# Minibinder mutants against Pseudomonas DNA primase

The target is DNA primase from Pseudomonas.

Target sequence: MRKPVDDPYGFELPVPAPRVVVTQKKQRTGSFHLFVDLVPTSAWFSNLRAELSPGEWKSCAAFVAKRAGYCCEICEGRGPKWPVECHERWAFDEATGVQKLVALEALCPDCHEATHIGLAQARGHYERAASHLMRVNGWSAEEVKSHLREAVTVFKRRSDRPWQLDASLLIQLPIRLSEKSRALIERHASAAKILPGTSTRDQLIEQTLGR

Starting binder: SLEEKINEHVSLVKSDDFAKSPEKREELKNLLKKLPEEQIQGAFYFLMEEAPNEENKEAIIEIVREVLK

The predicted pose of the binder on its target:
Amino acid sequence: MRKPVDDPYGFELPVPAPRVVVTQKKQRTGSFHLFVDLVPTSAWFSNLRAELSPGEWKSCAAFVAKRAGYCCEICEGRGPKWPVECHERWAFDEATGVQKLVALEALCPDCHEATHIGLAQARGHYERAASHLMRVNGWSAEEVKSHLREAVTVFKRRSDRPWQLDASLLIQLPIRLSEKSRALIERHASAAKILPGTSTRDQLIEQTLGR
Amino acid sequence: SLEEKINEHVSLVKSDDFAKSPEKREELKNLLKKLPEEQIQGAFYFLMEEAPNEENKEAIIEIVREVLK
């Protein structure tokens, strides 16, 4: 069985704007908006942590923190005890049913908490997470509520179907992966390229040609 | 309240015998079924953080799978 991550915020976020960072060069120091994201229920149990050991995840997180200069890539801030936490950025392709890892980002604990506002709410910290969204994004409380409604709508839609994990980005990182982890990542990524049951426009033809 | 319901969930998964107690497992399942689906995610993550051992974490995963089915 896959272990939960050692990182207290270690669950994935769906559907950010793409930002692919696969090198050790200095990261840009932020983005315009912090998004609340809800991992679809159908994707909870095929997450990244199932493919990596806890030590491998920590190696990824350490690399990402160093690449970001130990500053949040969204708000440029740092946490008081540790500066940043590693956050997964996913793209969900509705046409193919593929959940693709498109980036790993360094977020300060406040930004990471706000991204996982459902967890913050469970901990009794909704108000500070919502306030952080308002500050970072320049949003009113009503804009936060509107964003949450959109996030729930997307969550429900995505939860109605299965997702095939593609974490092949991890192979491109300068992190040593065990043979087991690499083989599992490659197997899932290969399955994602040849996904049966996609729409009738039909991806069977494209899957055949795209080999 | 939601916070009170979450605290009930936490109490169950912190007990050492949770994974081996059919009664406590069923109780958690029933509590989670009362939550709107979008709130189960936050509850799941929180319960996983609070669970003291791997057996309880595995039980949480099994129960959440059942609830989401």

All structures and binding changes here come from a computational model, not from measurement.

1. What happens when the starting binder, our baseline, takes G42→I in helix 3 with V64→F and R65→W in helix 4? Result: The modelled interface deteriorates sharply. No reliable pose emerges, but binder G42 originally lies against target G118, L119 and A122, where a branched side chain may not fit. The new rings could also crowd target W44 and F45.

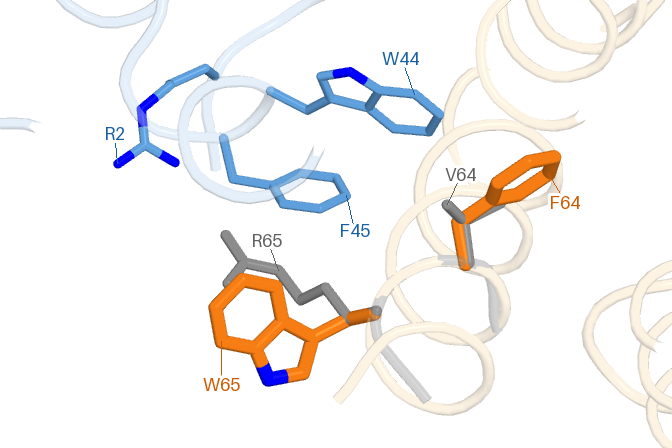
R65→W and V64→F are overlaid on the baseline pose near target R2, W44 and F45, with old side chains gray, new ones orange and target residues blue. Here and below, any dashes link polar atoms that lie close in one sampled model; the discussion ignores those that don't recur across predictions.

2. How does the binder fare with F44→D and M48→L in helix 3 and I61→V in helix 4? Result: It is predicted to bind more weakly, and its placement is uncertain. In the baseline, binder F44 rests on target W44 and F45, and binder I61 also meets target F45. A charged aspartate and a shorter valine probably cover these rings poorly.

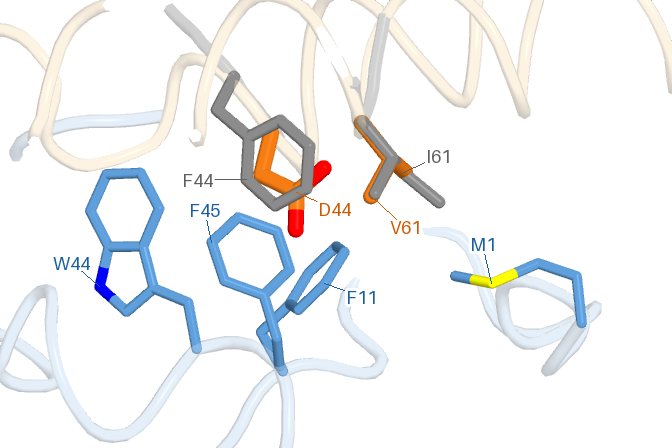
F44→D and I61→V are overlaid on the baseline pose near target M1, F11, W44 and F45.

3. What about F46→Y in binder helix 3 with K57→E in helix 4? Result: The pair is computed to be unfavorable. Binder F46 originally contacts target A122 and R123, while binder K57 has no steady partner. Either the added hydroxyl or the reversed charge could be responsible, and there is no dependable pose to consult.

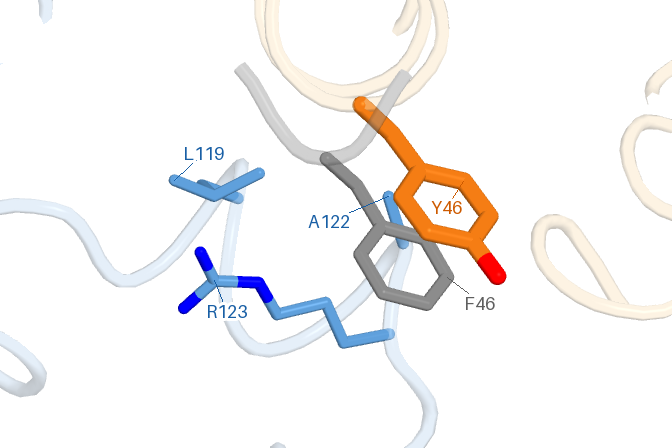
F46→Y is shown with target L119, A122 and R123.

4. What follows from E3→S in binder helix 1 and Y45→Q in helix 3? Result: The modelled interface improves greatly, and this mutant becomes the baseline. Binder E3 lies against target G124, whereas serine only grazes target Q121 through G124. Glutamine keeps the tyrosine's contact with target L119. Shedding bulk or charge may ease the fit, though the contacts do not clearly explain so large a gain.

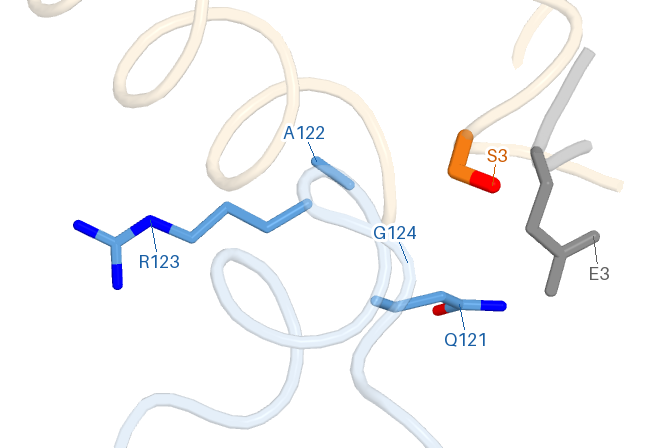
E3→S appears beside target Q121, A122, R123 and G124.

5. How do I40→L and Q45→M in helix 3, with R65→I in helix 4, affect the binder? Result: Predicted binding weakens. The three positions keep their respective target partners, W44, L119 and F45, so the contacts leave the loss unexplained. A more hydrophobic surface need not score a better fit.

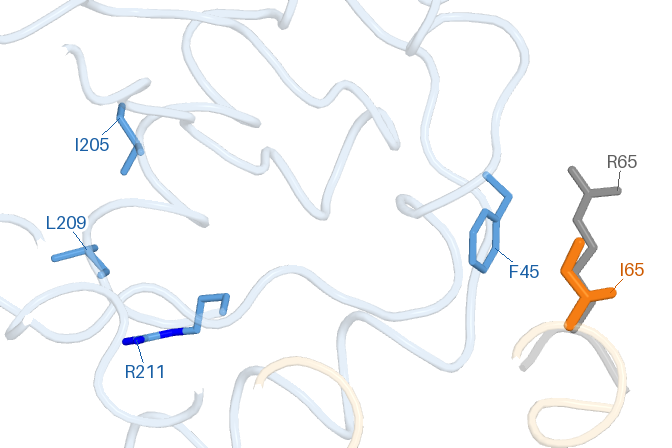
R65→I is drawn with target F45, I205, L209 and R211.

6. What if the binder takes L2→M in helix 1 and L68→Q in helix 4? Result: The modelled interface deteriorates. Methionine keeps target Q121 but loses target A122. Glutamine gains a hydrogen bond to the backbone of target T41, yet binder positions 68 and 44 both lose target W44. The new bond may not repay that lost packing.

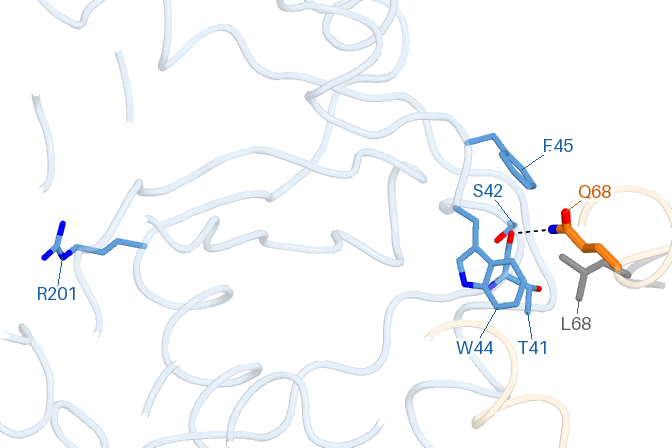
L68→Q is shown among target T41, S42, W44, F45 and R201.

7. What do E38→F and G42→V do together in binder helix 3? Result: They are computed to be strongly unfavorable, leaving no trustworthy pose. In the baseline, binder E38 meets target V152 and F155, and binder G42 skims target G118, L119 and A122. As in mutant 1, a branched residue replaces the glycine, suggesting that the helix needs clearance here.

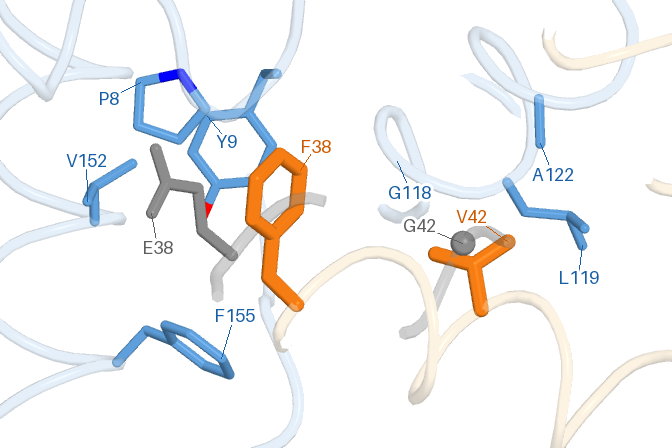
E38→F and G42→V appear with target P8, Y9, G118, L119, A122, V152 and F155.

8. And if binder L2→M is paired with R65→W? Result: The mutant is predicted to bind much more weakly. Methionine retains target Q121 and A122, while tryptophan keeps target F45 and adds target L204. Binder E58 even gains a salt bridge to target R211. These contacts do not account for the decline, so extra contacts alone are a poor guide.

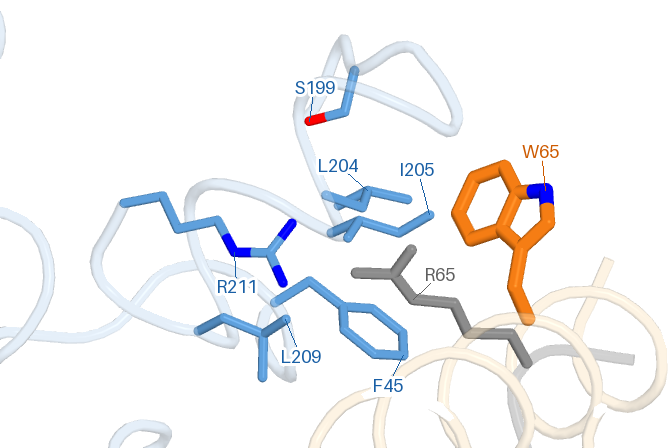
R65→W is drawn with target F45, S199, L204, I205, L209 and R211.

9. What comes of changing adjacent glutamates in binder helix 3, with E37→V and E38→R? Result: The modelled interface deteriorates severely, and the binder cannot be placed reliably. Between them, the glutamates contact target T41, V152 and F155. Removing both negative charges and adding a positive one plausibly suits the nearby target K156 poorly.

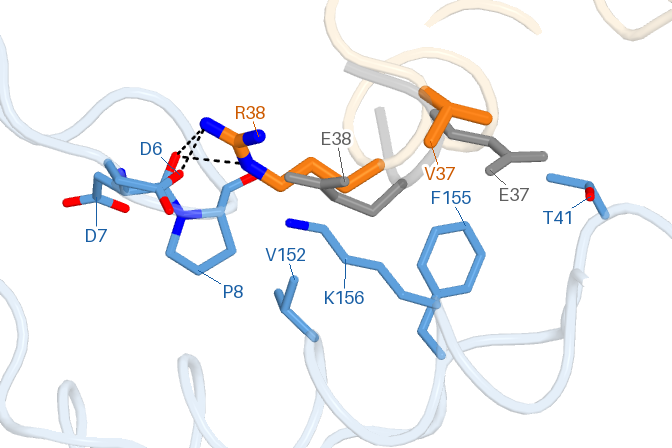
E37→V and E38→R appear with target D6, D7, P8, T41, V152, F155 and K156.

10. How does binder helix 3 take A43→V with F46→M? Result: The combination is computed to be unfavorable. Valine, like alanine, only brushes target A122, and methionine retains target A122 and R123. Binder I6 replaces binder L2 against target A122. A flexible methionine may cover this patch less well than a flat ring, though the valine could contribute too.

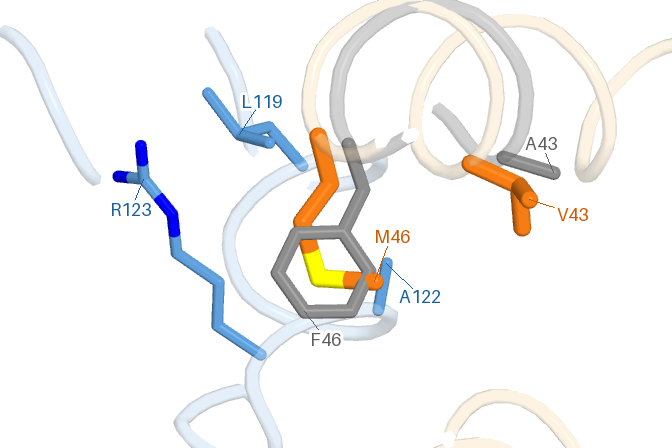
A43→V and F46→M are shown beside target L119, A122 and R123.

11. What of a larger ring on the binder, F46→W, alongside R65→L? Result: Predicted binding is far weaker. Tryptophan still meets target A122 and R123, while leucine keeps target F45 and adds target I205 and L209. The contacts reveal no clear cause, although every mutant so far that replaces binder F46 or R65 falls behind.

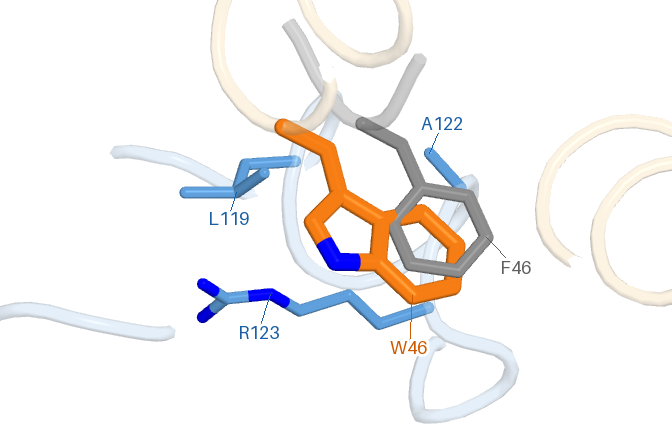
F46→W is drawn beside target L119, A122 and R123.

12. Where do Q45→V in helix 3 and V64→L in helix 4 leave the binder? Result: The modelled interface deteriorates. Binder V45 keeps target L119 and adds target W44, while binder position 64 moves from target W44 to target T41. The pose shifts, drawing binder E37 off target T41 and F155 toward target V152 and K156. This may seat helix 3 less well.

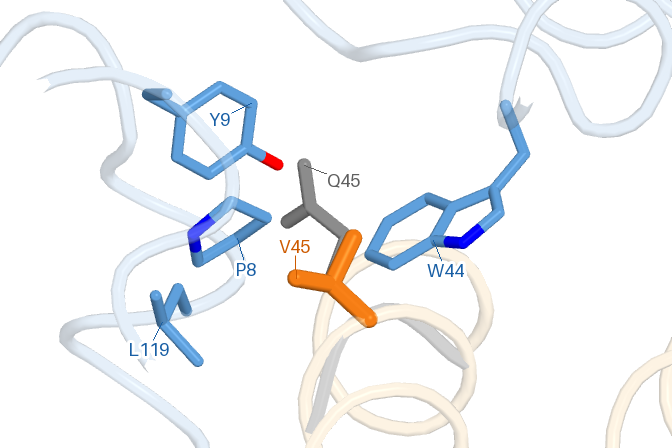
Q45→V appears near target P8, Y9, W44 and L119, with the old binder overlaid on the new pose.

13. What happens when binder E38→F comes with I6→L in helix 1? Result: The mutant is predicted to bind more tightly and becomes the baseline. In a shifted pose, binder position 6 gains a steady partner in target A122, whose backbone also hydrogen-bonds to binder S3. Binder position 38 leaves target V152 and F155 for target P8 and Y9, and binder E37 forms a salt bridge with target K156. Phenylalanine can evidently be accommodated, which casts more suspicion on G42→V in mutant 7.

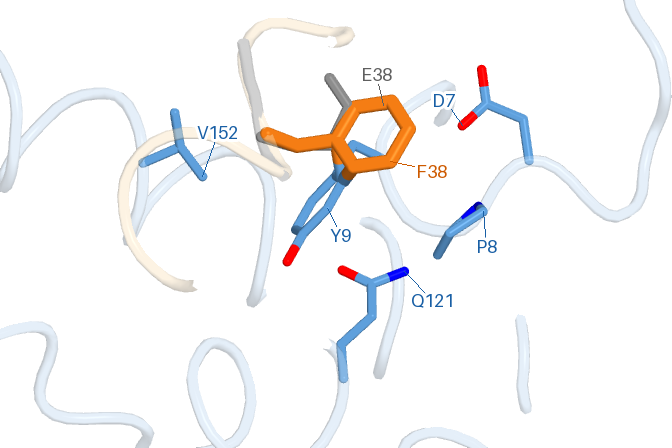
E38→F appears near target D7, P8, Y9, Q121 and V152, with the old binder overlaid on the new pose.

14. What is the effect of K34→T in binder helix 2 and L47→F in helix 3? Result: They are computed to be unfavorable. Neither position steadily touches the target before or after. Yet the pose moves, and binder S3 loses its hydrogen bond and binder E37 its salt bridge. The mutations may act indirectly, through the packing of the binder's own helices.

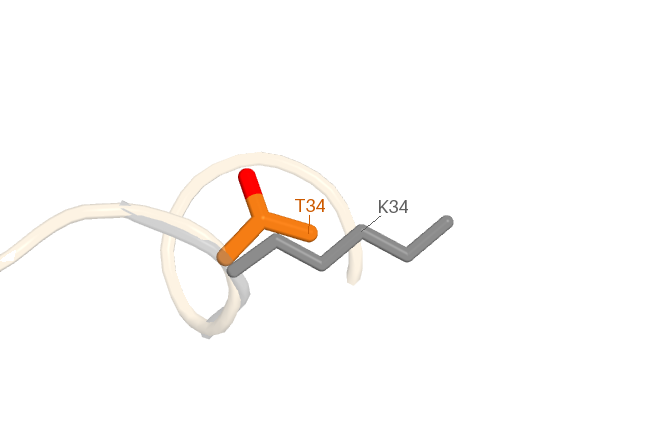
K34→T is shown with the old binder overlaid on the new pose and no target residue near enough to draw.

15. How do Q41→F and E49→Q play out in binder helix 3? Result: The modelled interface deteriorates markedly. Phenylalanine keeps target L38 and F155 and adds target V152, but gives up the hydrogen bond to the backbone of target V39. At binder position 49, the salt bridge to target R123 becomes a hydrogen bond. The ring's bulk, the lost charge pairing or both may be to blame.

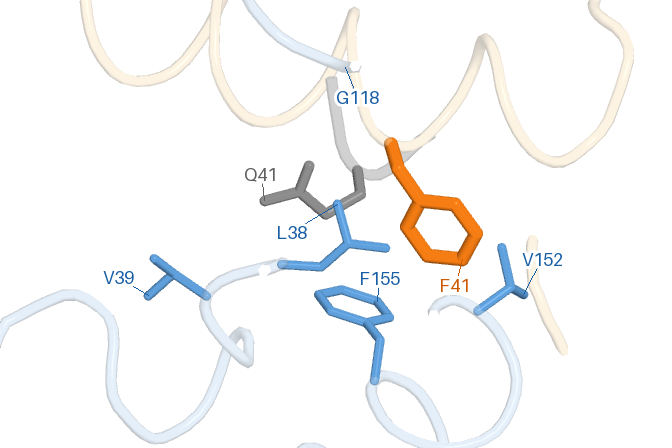
Q41→F is drawn among target L38, V39, G118, V152 and F155.

16. What if the binder carries S3→I in helix 1 and I61→L in helix 4? Result: It is predicted to bind far more weakly. Isoleucine has no hydroxyl to maintain serine's hydrogen bond to the backbone of target A122. Leucine still meets target F45, but the pose shifts and binder R65 loses its bond to the backbone of target S159. Both bonds may help position the binder.

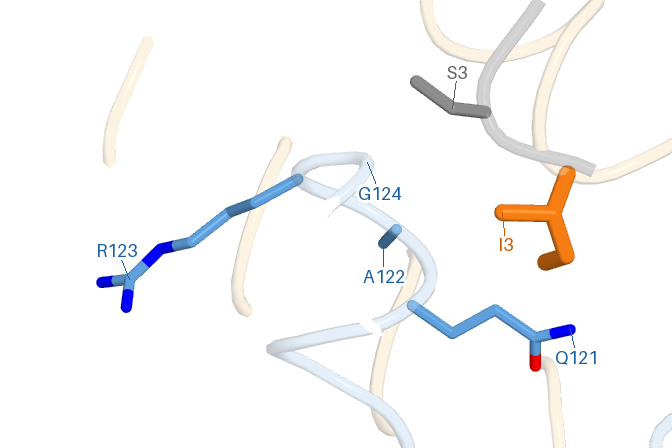
S3→I appears beside target Q121, A122, R123 and G124.

17. What do Q41→T in binder helix 3, with E54→V and L68→Q in helix 4, bring? Result: The modelled interface improves, and all three mutations are kept. Threonine retains target L38 and F155 without the bond to target V39, so that bond appears dispensable. Binder position 54 still grazes target F45, and binder position 68 stays on target F155. Binder F38 gains target I117, G118 and Q121, perhaps because the smaller threonine makes room, although no single mutation can be credited.

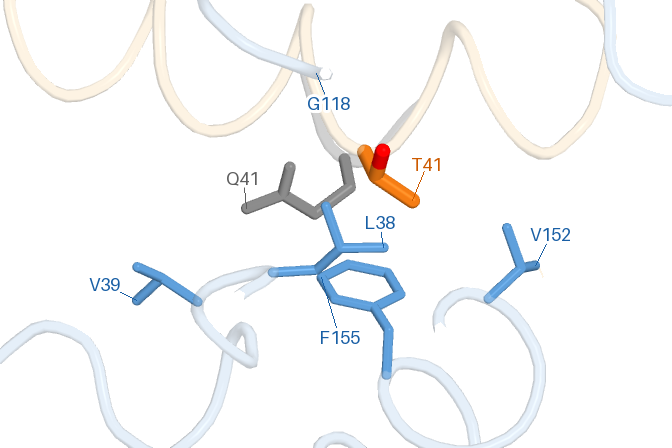
Q41→T is drawn among target L38, V39, G118, V152 and F155.

Mutant 17 is the best design overall and is predicted to bind much more tightly than the start. It carries E3→S, I6→L, E38→F, Q41→T, Y45→Q, E54→V and L68→Q.

Final binder: SLSEKLNEHVSLVKSDDFAKSPEKREELKNLLKKLPEFQITGAFQFLMEEAPNVENKEAIIEIVREVQK

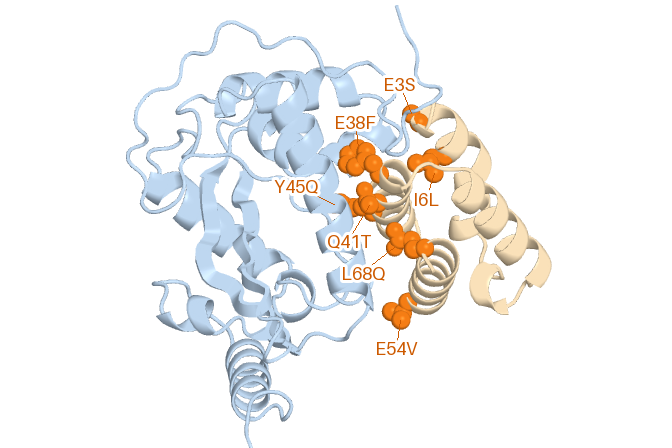
The final complex has the target in pale blue and the binder in pale orange, with side chains that differ from the start as orange spheres.

So what does this target want from a binder? The predictions favor an interface centred on the aromatic rings of binder helix 3. Binder F38 nestles among target I117, G118, Q121, Y126, L148 and V152; binder F44 covers target T41, W44 and F155; and binder F46 lies on target L119, A122 and R123. They also favor acidic residues at binder positions 37 and 49, facing target K156 and R123, and modest polar side chains at binder positions 3, 41 and 45. On the flanks, binder L2 and L6 meet target A122, binder I61 meets target T41 and F45, and binder R65 bonds to the backbone of target S159.

The predictions disfavor branched side chains at binder position 42, aspartate at 44, replacing binder F46 or R65, and turning binder positions 37 and 38 net positive. Because every mutant combines mutations, each of these preferences remains an inference.